The starting design is a 112-residue nanobody set against a nucleotide-binding protein from Streptomyces (annotated as truncated by insertion of ISSav4C), possibly just one domain of it. All structures and binding effects here are model predictions, and experiments might show something different.

Target: MLKEIATRFRTREVRSGQVLFEAGQPVTEAYVIAHGRFTRYTAGKYGEEETIGVVTDGDQMGDEAIGQSDPLWLSSVRAETAGVVLVLPWDVVTEFTERVPSLAAHLVGLR

Starting nanobody: EVQLVESGGGLVQAGGSLRLSCVASGIDDGLLLVAWYRQPPGNERDWVATINSEEIVYADSVKGRFTVSRDNAKNTLYLQMNSLEPEDTATYYCWDILRDIWGQGTLVTVSS

Modelled complex:
């Protein structure tokens, strides 16, 4: 089962300063960070950045949108370092979450 | 139970070569999304390479010197390290990213 979903991931290199996604954009893919330091942020009322947190190696993004209709990103993420993300198209995420509930729990980062 | 075991570490002179192995056991599906890391003595872990079935990305510090290869029949991932330098001294780990499993590590010491 993990092999089937693992073959669907694509590797994407990211540059320092690269924005992965912005709040309000459609969730079209999920990410697992293989390497890098990323800042999660939102826009303030006057356009200033407000840092929410940091994500790094092993963290996931997009799992929060599982089960939602036409999900949008609630925050933005920018690379602070060069790095590598593993990318899973959203239609693949929904396919496997419907077929394999235990995998969906794993992708949501259950402890 | 799934386990990863690294081997092949040892003492080597600067300019030398070593080949590390990461062997997976207890896995039905094999190693597909794996990373090599290293931890120099007294320092934080450094990323070395990320490997999926089709793509390999290397850290800049090892590009051109280190090469990852795979033997699917043996569930084994290799790290060929050439032109070793003293700063490559570290314990080397493999990490199965989706299973979140780390090996115990293998020590590489590069003497000047």
């Amino acid at each position: 089962m993990l092999k089937e979903i693992a073959t669907r991931f694509r590797t994407r290199e990211v540059r320092s300063g690269q924005v992965l996604f912005e709040a309000g954009q459609p969730v079209t893919e999920a990410y697992v960070i293989a390497h890098g330091r990323f800042t999660r942020y939102t826009a303030g009322k006057y356009g200033e950045e407000e840092t929410i947190g940091v994500v790094t190696d092993g963290d996931q993004m997009g799992d929060e949108a599982i089960g939602q209709s036409d999900p949008l990103w609630l925050s933005s993420v920018r690379a602070e370092t060069a790095g590598v993300v593993l990318v899973l198209p959203w239609d693949v995420v929904t396919e496997f979450t419907e077929r394999v509930p235990s995998l969906a729990a794993h992708l949501v980062g259950l402890r | 139970e799934v386990q990863l075991v690294e081997s092949g570490g040892g003492l080597v002179q600067a300019g030398g070569s070593l080949r590390l192995s990461c062997v997976a056991s207890g896995i039905d599906d094999g190693l597909l999304l794996v990373a090599w890391y290293r931890q120099p003595p007294g320092n934080e872990r450094d990323w070395v390479a990320t490997i999926n079935s089709e793509e390999i990305v290397y850290a800049d510090s090892v590009k051109g010197r280190f090469t990852v290869s795979r033997d699917n029949a043996k569930n084994t991932l290799y790290l060929q390290m050439n032109s070793l330098e003293p700063e490559d001294t570290a314990t080397y780990y493999c990490w199965d990213i989706l299973r979140d499993i780390w090996g115990q590590g293998t020590l590489v010491t590069v003497s000047s």

Numbering is sequential along each chain, with no antibody scheme. The nanobody's CDR1 (Asp29, Leu32, Leu33) and CDR3 (Trp95, Ile97, Leu98, Arg99) cover the target's first helix and nearby Phe9, Gly58 and Leu86. CDR2 lies against target strand residues Thr11, Glu13, Ala34 and Val84. From the framework, Tyr37 hydrogen-bonds to target Asp57 and the Ala34 backbone, while Trp47 rests on target His35 and Val84.

## Variant 1: p.Leu32Gln + p.Leu33Tyr + p.Ile97Ser + p.Arg99Phe

On the target, Leu32 touches Lys3 and Ala6; Leu33 touches Ala6, Phe9 and Leu86; Ile97 meets Leu86; and Arg99 meets Leu2. Predicted affinity falls sharply, and no reliable pose emerges. Losing three aliphatic side chains may undermine the hydrophobic interface, though no single substitution can be blamed.

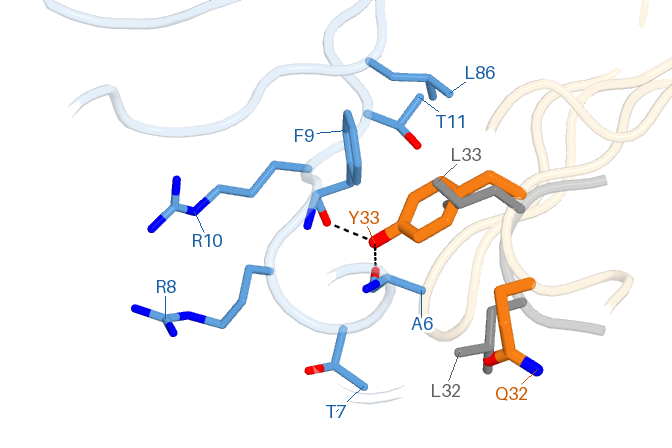
Substitutions p.Leu33Tyr + p.Leu32Gln near target Ala6, Phe9 and Leu86, with old side chains gray, new ones orange and target residues blue. The close-ups each come from a single predicted structure, whose polar contacts are dashed; a bond that most other predictions lack is treated as absent in the text.

## Variant 2: p.Asn52Ala

Asn52 in CDR2 hydrogen-bonds to target Thr11. The calculation favors alanine, making this the best design so far. Ala52 only brushes target Thr11 and Leu86, and binder Asp29 loses its hydrogen bond to the target's Lys3 backbone. Perhaps asparagine's bond does not repay the cost of stripping water from its amide.

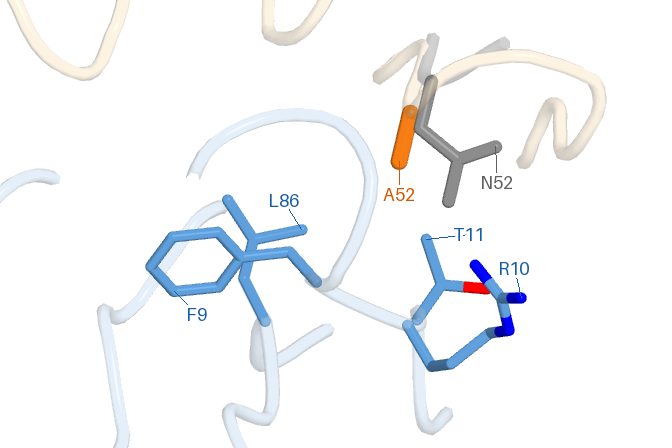
The p.Asn52Ala site beside target Thr11 and Leu86.

## Variant 3: p.Leu32Phe + p.Leu33Phe + p.Ser53Gln + p.Val57Ile

The leucines cover target Lys3, Ala6, Phe9 and Leu86, Ser53 grazes the target helix, and Val57 touches target Thr11, Glu13 and Val84. This variant is expected to be a weaker binder. Both phenylalanines keep the leucines' partners and Gln53 bonds to the target's Ala6 backbone, but binder Trp47, Thr50 and Glu55 each lose an interaction. The added bulk may shift the nanobody.

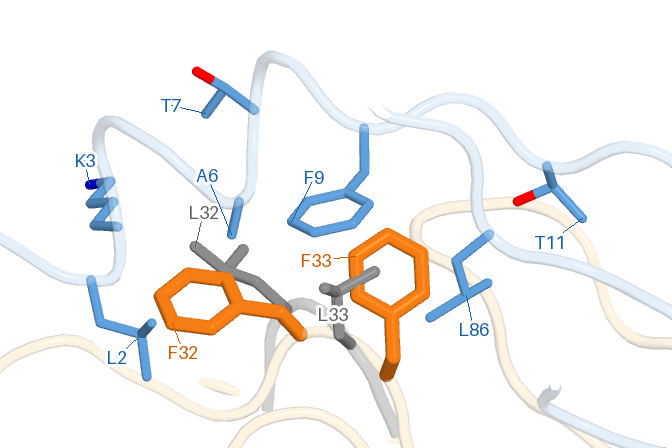
Substitutions p.Leu33Phe + p.Leu32Phe with target Lys3, Ala6, Phe9 and Leu86.

## Variant 4: p.Leu98Tyr

Leu98 in CDR3 sits against target Ala6 and Phe9. With tyrosine, predicted affinity falls steeply. The ring instead reaches target Leu2, His106 and Leu110, hydrogen-bonding to His106, while binder Leu33 and Arg99 lose contact with the first helix. The new contacts apparently cannot replace leucine's fit.

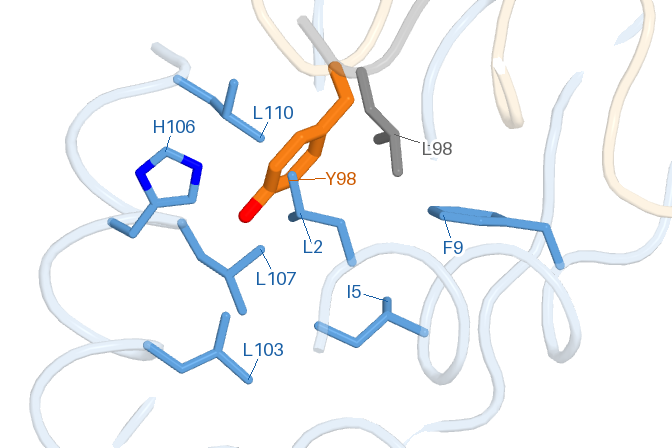
The p.Leu98Tyr site among target Leu2, Phe9, His106 and Leu110.

## Variant 5: p.Ile97Asn

Ile97 in CDR3 leans on target Leu86. Asparagine is strongly disfavored by the calculation. It merely skims target Val32 and Gly58, and binder Leu98 loses target Ala6. A polar amide is probably a poor partner for this greasy patch.

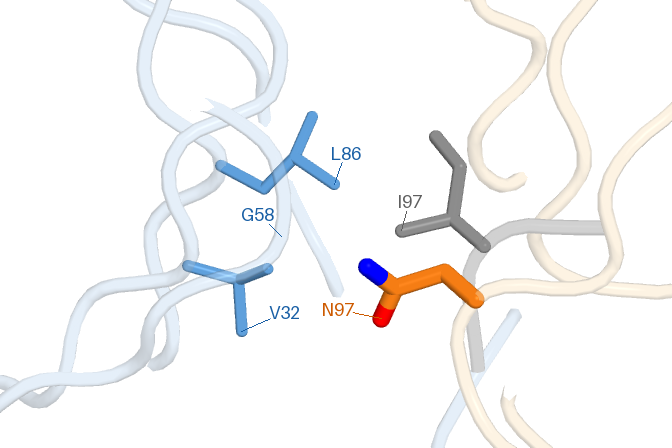
Substitution p.Ile97Asn near target Val32, Gly58 and Leu86.

## Variant 6: p.Ala52Phe

Ala52 makes only glancing contact with target Thr11 and Leu86. Phenylalanine is expected to give a much weaker binder, and the complex cannot be placed with confidence. Given that alanine also outperforms asparagine, space here is probably tight.

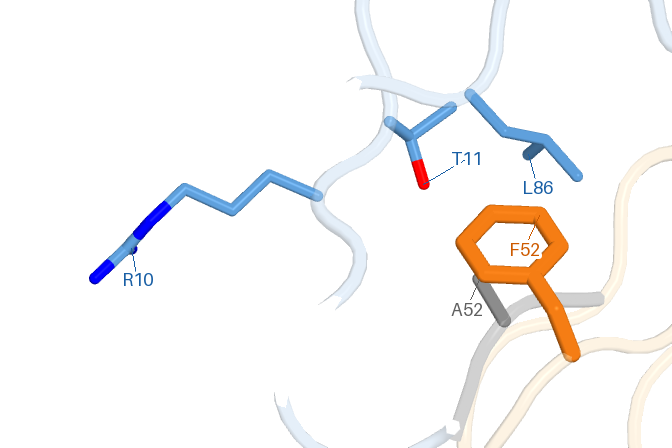
Substitution p.Ala52Phe beside target Arg10, Thr11 and Leu86.

## Variant 7: p.Ile97Pro

Proline replaces the isoleucine resting on target Leu86. Predicted affinity falls a long way. Pro97 still touches that leucine, but binder Leu33 loses target Ala6 and binder Thr50 loses target Ala34. Proline restricts the backbone and lacks an amide hydrogen, so it may distort CDR3 despite being nonpolar.

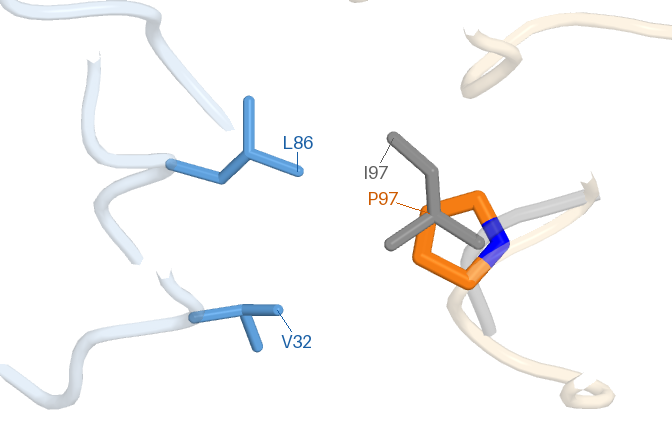
The p.Ile97Pro site with target Val32 and Leu86.

## Variant 8: p.Leu32Ile

Leu32 in CDR1 lies on Lys3 and Ala6 of the target helix. Predicted affinity rises, and isoleucine joins Ala52 in the best design so far. Ile32 keeps target Ala6 and trades Lys3 for Thr7. Branching closer to the backbone may fit this helical surface better at the same size.

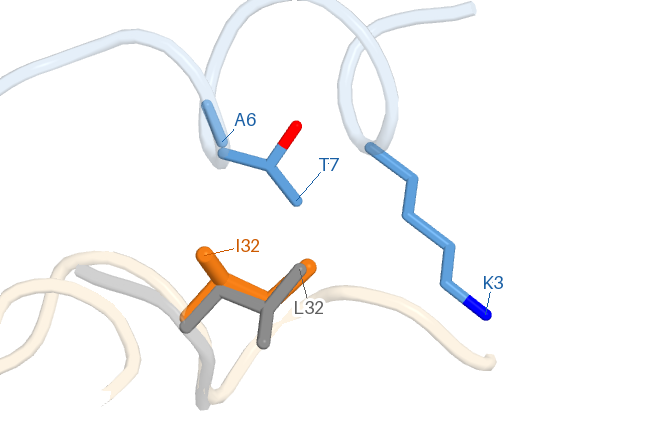
Substitution p.Leu32Ile against target Lys3, Ala6 and Thr7.

## Variant 9: p.Asp29Asn + p.Leu33Tyr + p.Val57Ile + p.Ile97Asp

Asp29 touches target Lys3, Val57 lies across the target strands, and Leu33 and Ile97 share target Leu86. The calculation heavily disfavors the combination and yields no trustworthy pose. A charge at position 97 is a plausible culprit, given the asparagine result, but its effect is not isolated.

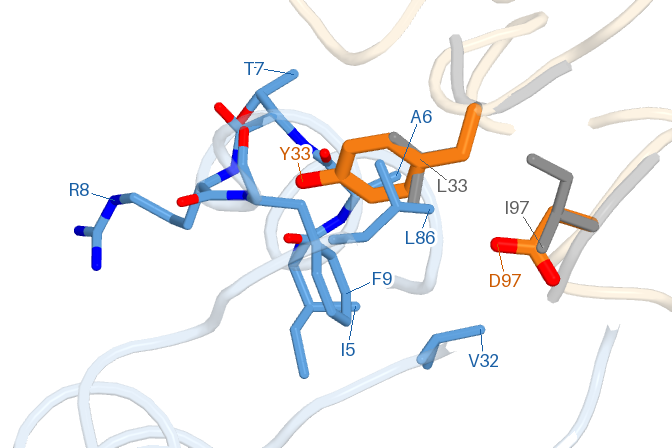
Substitutions p.Leu33Tyr + p.Ile97Asp laid onto the earlier design's pose, near target Ala6, Phe9, Val32 and Leu86.

## Variant 10: p.Val34Tyr

The binder's Val34, in CDR1, has no persistent contact with the target. Predicted affinity falls markedly with tyrosine. The new side chain makes no lasting contact either, so the interface contacts do not explain the result.

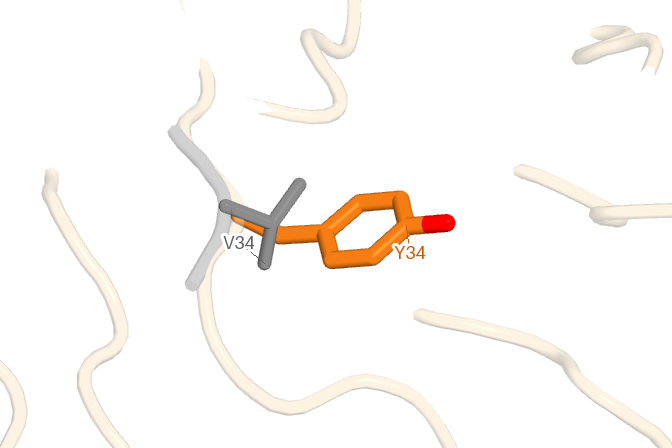
The p.Val34Tyr site, with no target residue close enough to draw.

## Variant 11: p.Thr50Arg + p.Ala52Thr + p.Val57Gly + p.Leu98Tyr

Thr50 meets target Ala34, Ala52 and Val57 lie by target Thr11, and Leu98 covers target Ala6 and Phe9. A far weaker binder is expected, with no dependable pose. Tyr98 is already costly alone, and a long arginine and a glycine in CDR2 may add crowding and remove packing.

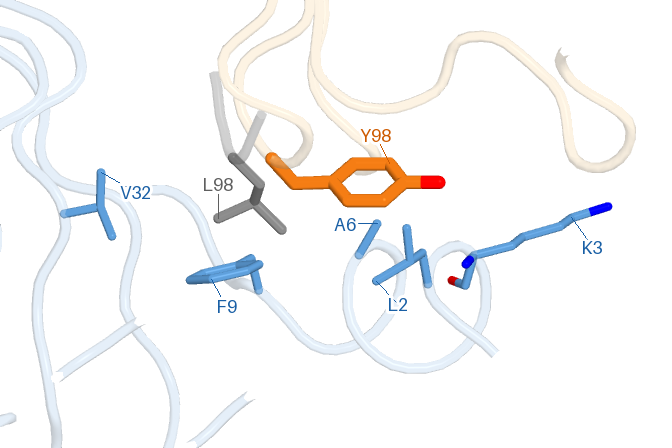
Substitution p.Leu98Tyr near target Leu2, Ala6 and Phe9.

## Variant 12: p.Ile32Leu + p.Leu33Phe + p.Ser53Tyr + p.Glu55Asp

Ile32, Leu33 and, faintly, Ser53 touch the target helix. Glu55 lies along target Arg10 and hydrogen-bonds to target Thr11 through both its side chain and backbone. The set is strongly disfavored by the calculation. Tyr53 settles on target Thr7, but Asp55 makes neither hydrogen bond, and binder Leu98 and Arg99 lose helix contacts. Aspartate's shorter reach may be part of the problem.

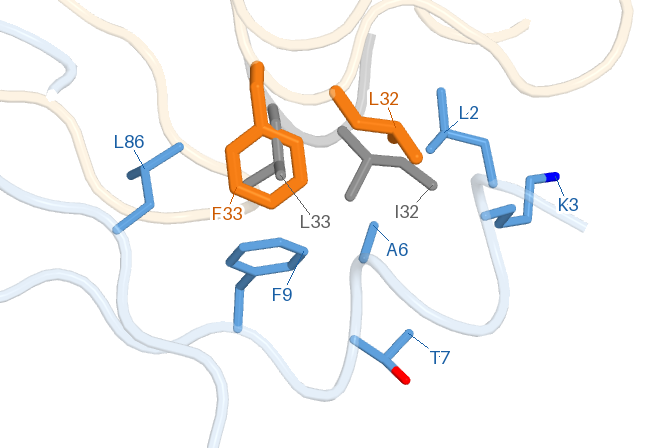
Substitutions p.Leu33Phe + p.Ile32Leu with target Lys3, Ala6, Phe9 and Leu86.

## Variant 13: p.Leu31Ile + p.Val34Tyr + p.Glu54Asp + p.Asp100Gln

None of the four original residues, spread over all three CDRs, consistently touches the target. Predicted affinity rises, and all four substitutions enter the best design so far. Gln100 hydrogen-bonds to the target's Gly58 backbone and Asp54 grazes target Arg10, while Ile31 and Tyr34 make no stable contact. The new bond may help, but the credit cannot be divided. Tyr34, very costly alone, is tolerated in this company.

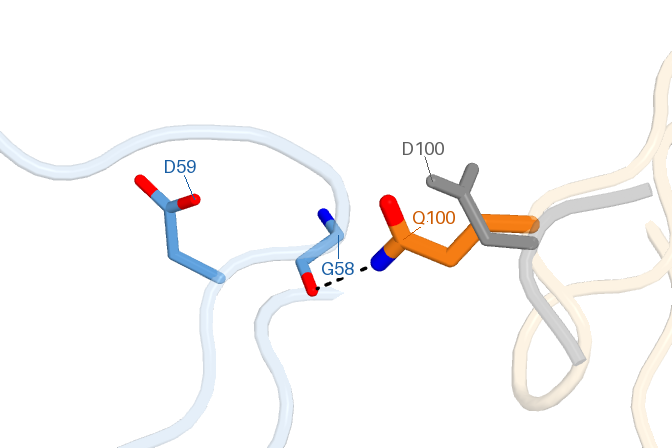
Substitution p.Asp100Gln beside target Gly58 and Asp59.

## Variant 14: p.Leu98Ala

Leu98 still covers target Ala6 and Phe9. Trimmed to alanine, the design is expected to be a weaker binder. Ala98 keeps no regular contact, suggesting that a methyl group is too short to reach this hydrophobic patch.

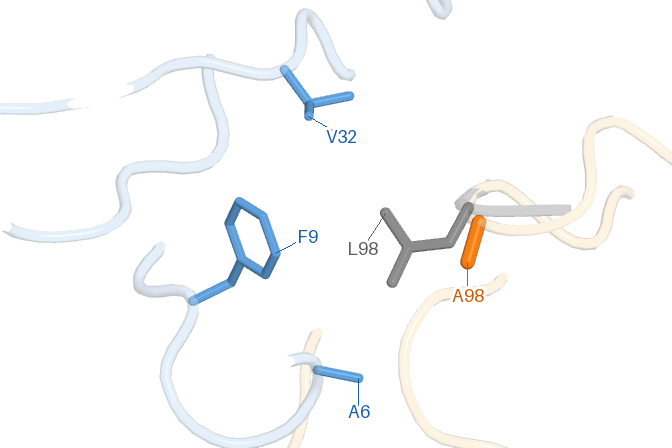
The p.Leu98Ala site near target Ala6, Phe9 and Val32.

## Variant 15: p.Ser53Val

Ser53 in CDR2 lightly touches target Ala6, Thr7 and Arg10. Predicted affinity is essentially unchanged, so serine stays. Val53 rests on target Thr7 and binder Asp54 gains hydrogen bonds to target Thr11, while binder Glu55 and Val57 each give up an interaction with that threonine. Gains and losses seem to cancel.

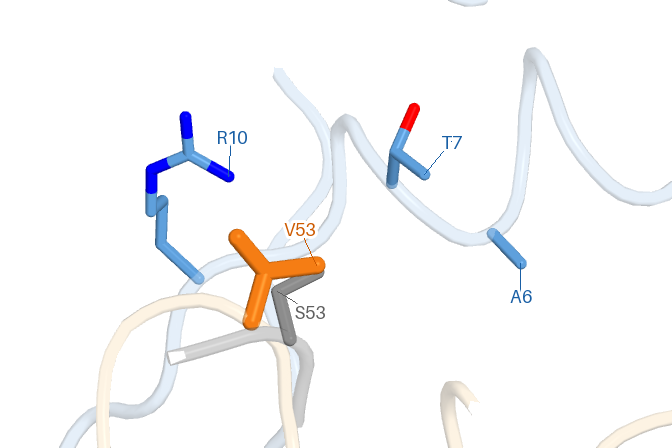
Substitution p.Ser53Val with target Ala6, Thr7 and Arg10.

## Variant 16: p.Val57Lys

Val57 spans target Thr11, Glu13 and Val84. The calculation shows no clear preference, and valine is kept. Lys57 preserves those contacts and adds a salt bridge to target Glu13. The attraction may be offset by the cost of desolvating and ordering a flexible, charged side chain.

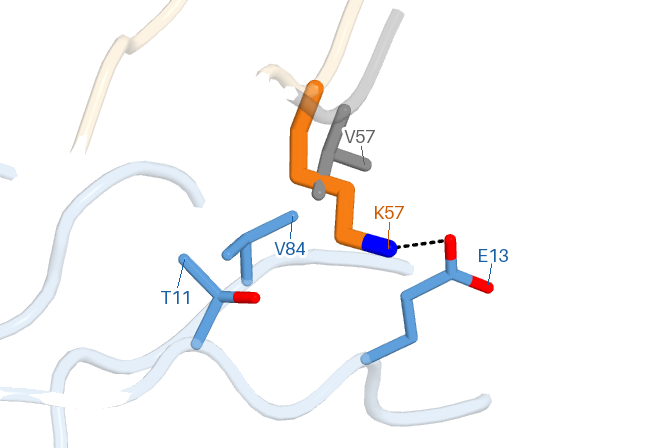
Substitution p.Val57Lys beside target Thr11, Glu13 and Val84.

## Variant 17: p.Thr50Asp

Thr50 in CDR2 sits against target Ala34. With aspartate, predicted affinity falls sharply. Asp50 only skims target Ala34 and Val84, and binder Val57 loses target Thr11. These nonpolar neighbors probably offer a carboxylate nothing in exchange for the water it sheds.

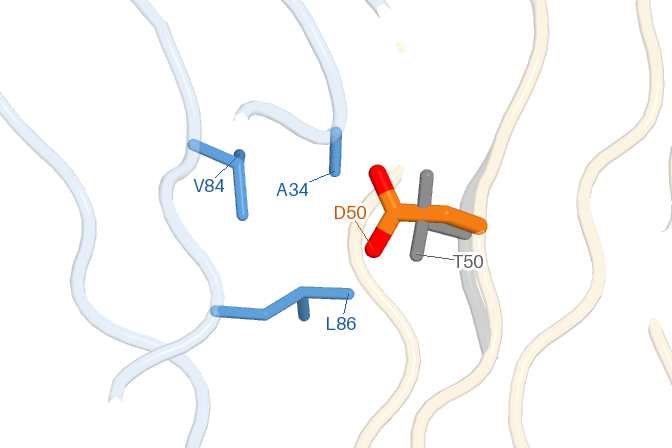
The p.Thr50Asp site near target Ala34, Val84 and Leu86.

## What this target wants

The best design overall is variant 13, carrying p.Leu31Ile + p.Leu32Ile + p.Val34Tyr + p.Asn52Ala + p.Glu54Asp + p.Asp100Gln. It is expected to be a much stronger binder than the start, and its interface is modelled with confidence.

Its sequence: EVQLVESGGGLVQAGGSLRLSCVASGIDDGIILYAWYRQPPGNERDWVATIASDEIVYADSVKGRFTVSRDNAKNTLYLQMNSLEPEDTATYYCWDILRQIWGQGTLVTVSS

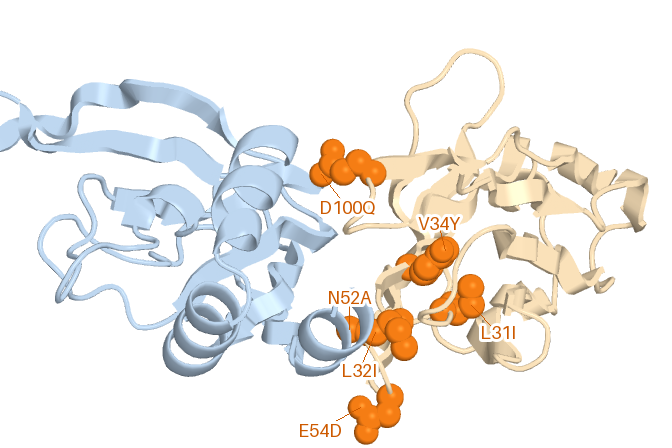
The whole final complex, with the target pale blue, the binder pale orange and side chains that differ from the start as orange spheres.

The predictions favor medium-sized aliphatic side chains over target Ala6, Thr7, Phe9 and Leu86: isoleucine at binder positions 32 and 97, and leucine at 98. Leu33 stays too, though its aromatic replacements appear only in combinations. In CDR2, they favor a small residue at 52 and threonine over aspartate at 50, while 53 accepts serine or valine and 57 accepts valine or lysine.

Around this core, the favored design keeps Trp47 and Trp95 against the target, with hydrogen bonds from Tyr37 to target Ala34 and Asp57, from Glu55 to target Thr11, and from Gln100 to target Gly58. The predictions argue against a polar residue or proline at 97, a large ring at 52 or 98, and shortening Leu98. An added hydrogen bond or salt bridge does not reliably raise predicted affinity here, and a close hydrophobic fit appears to matter more.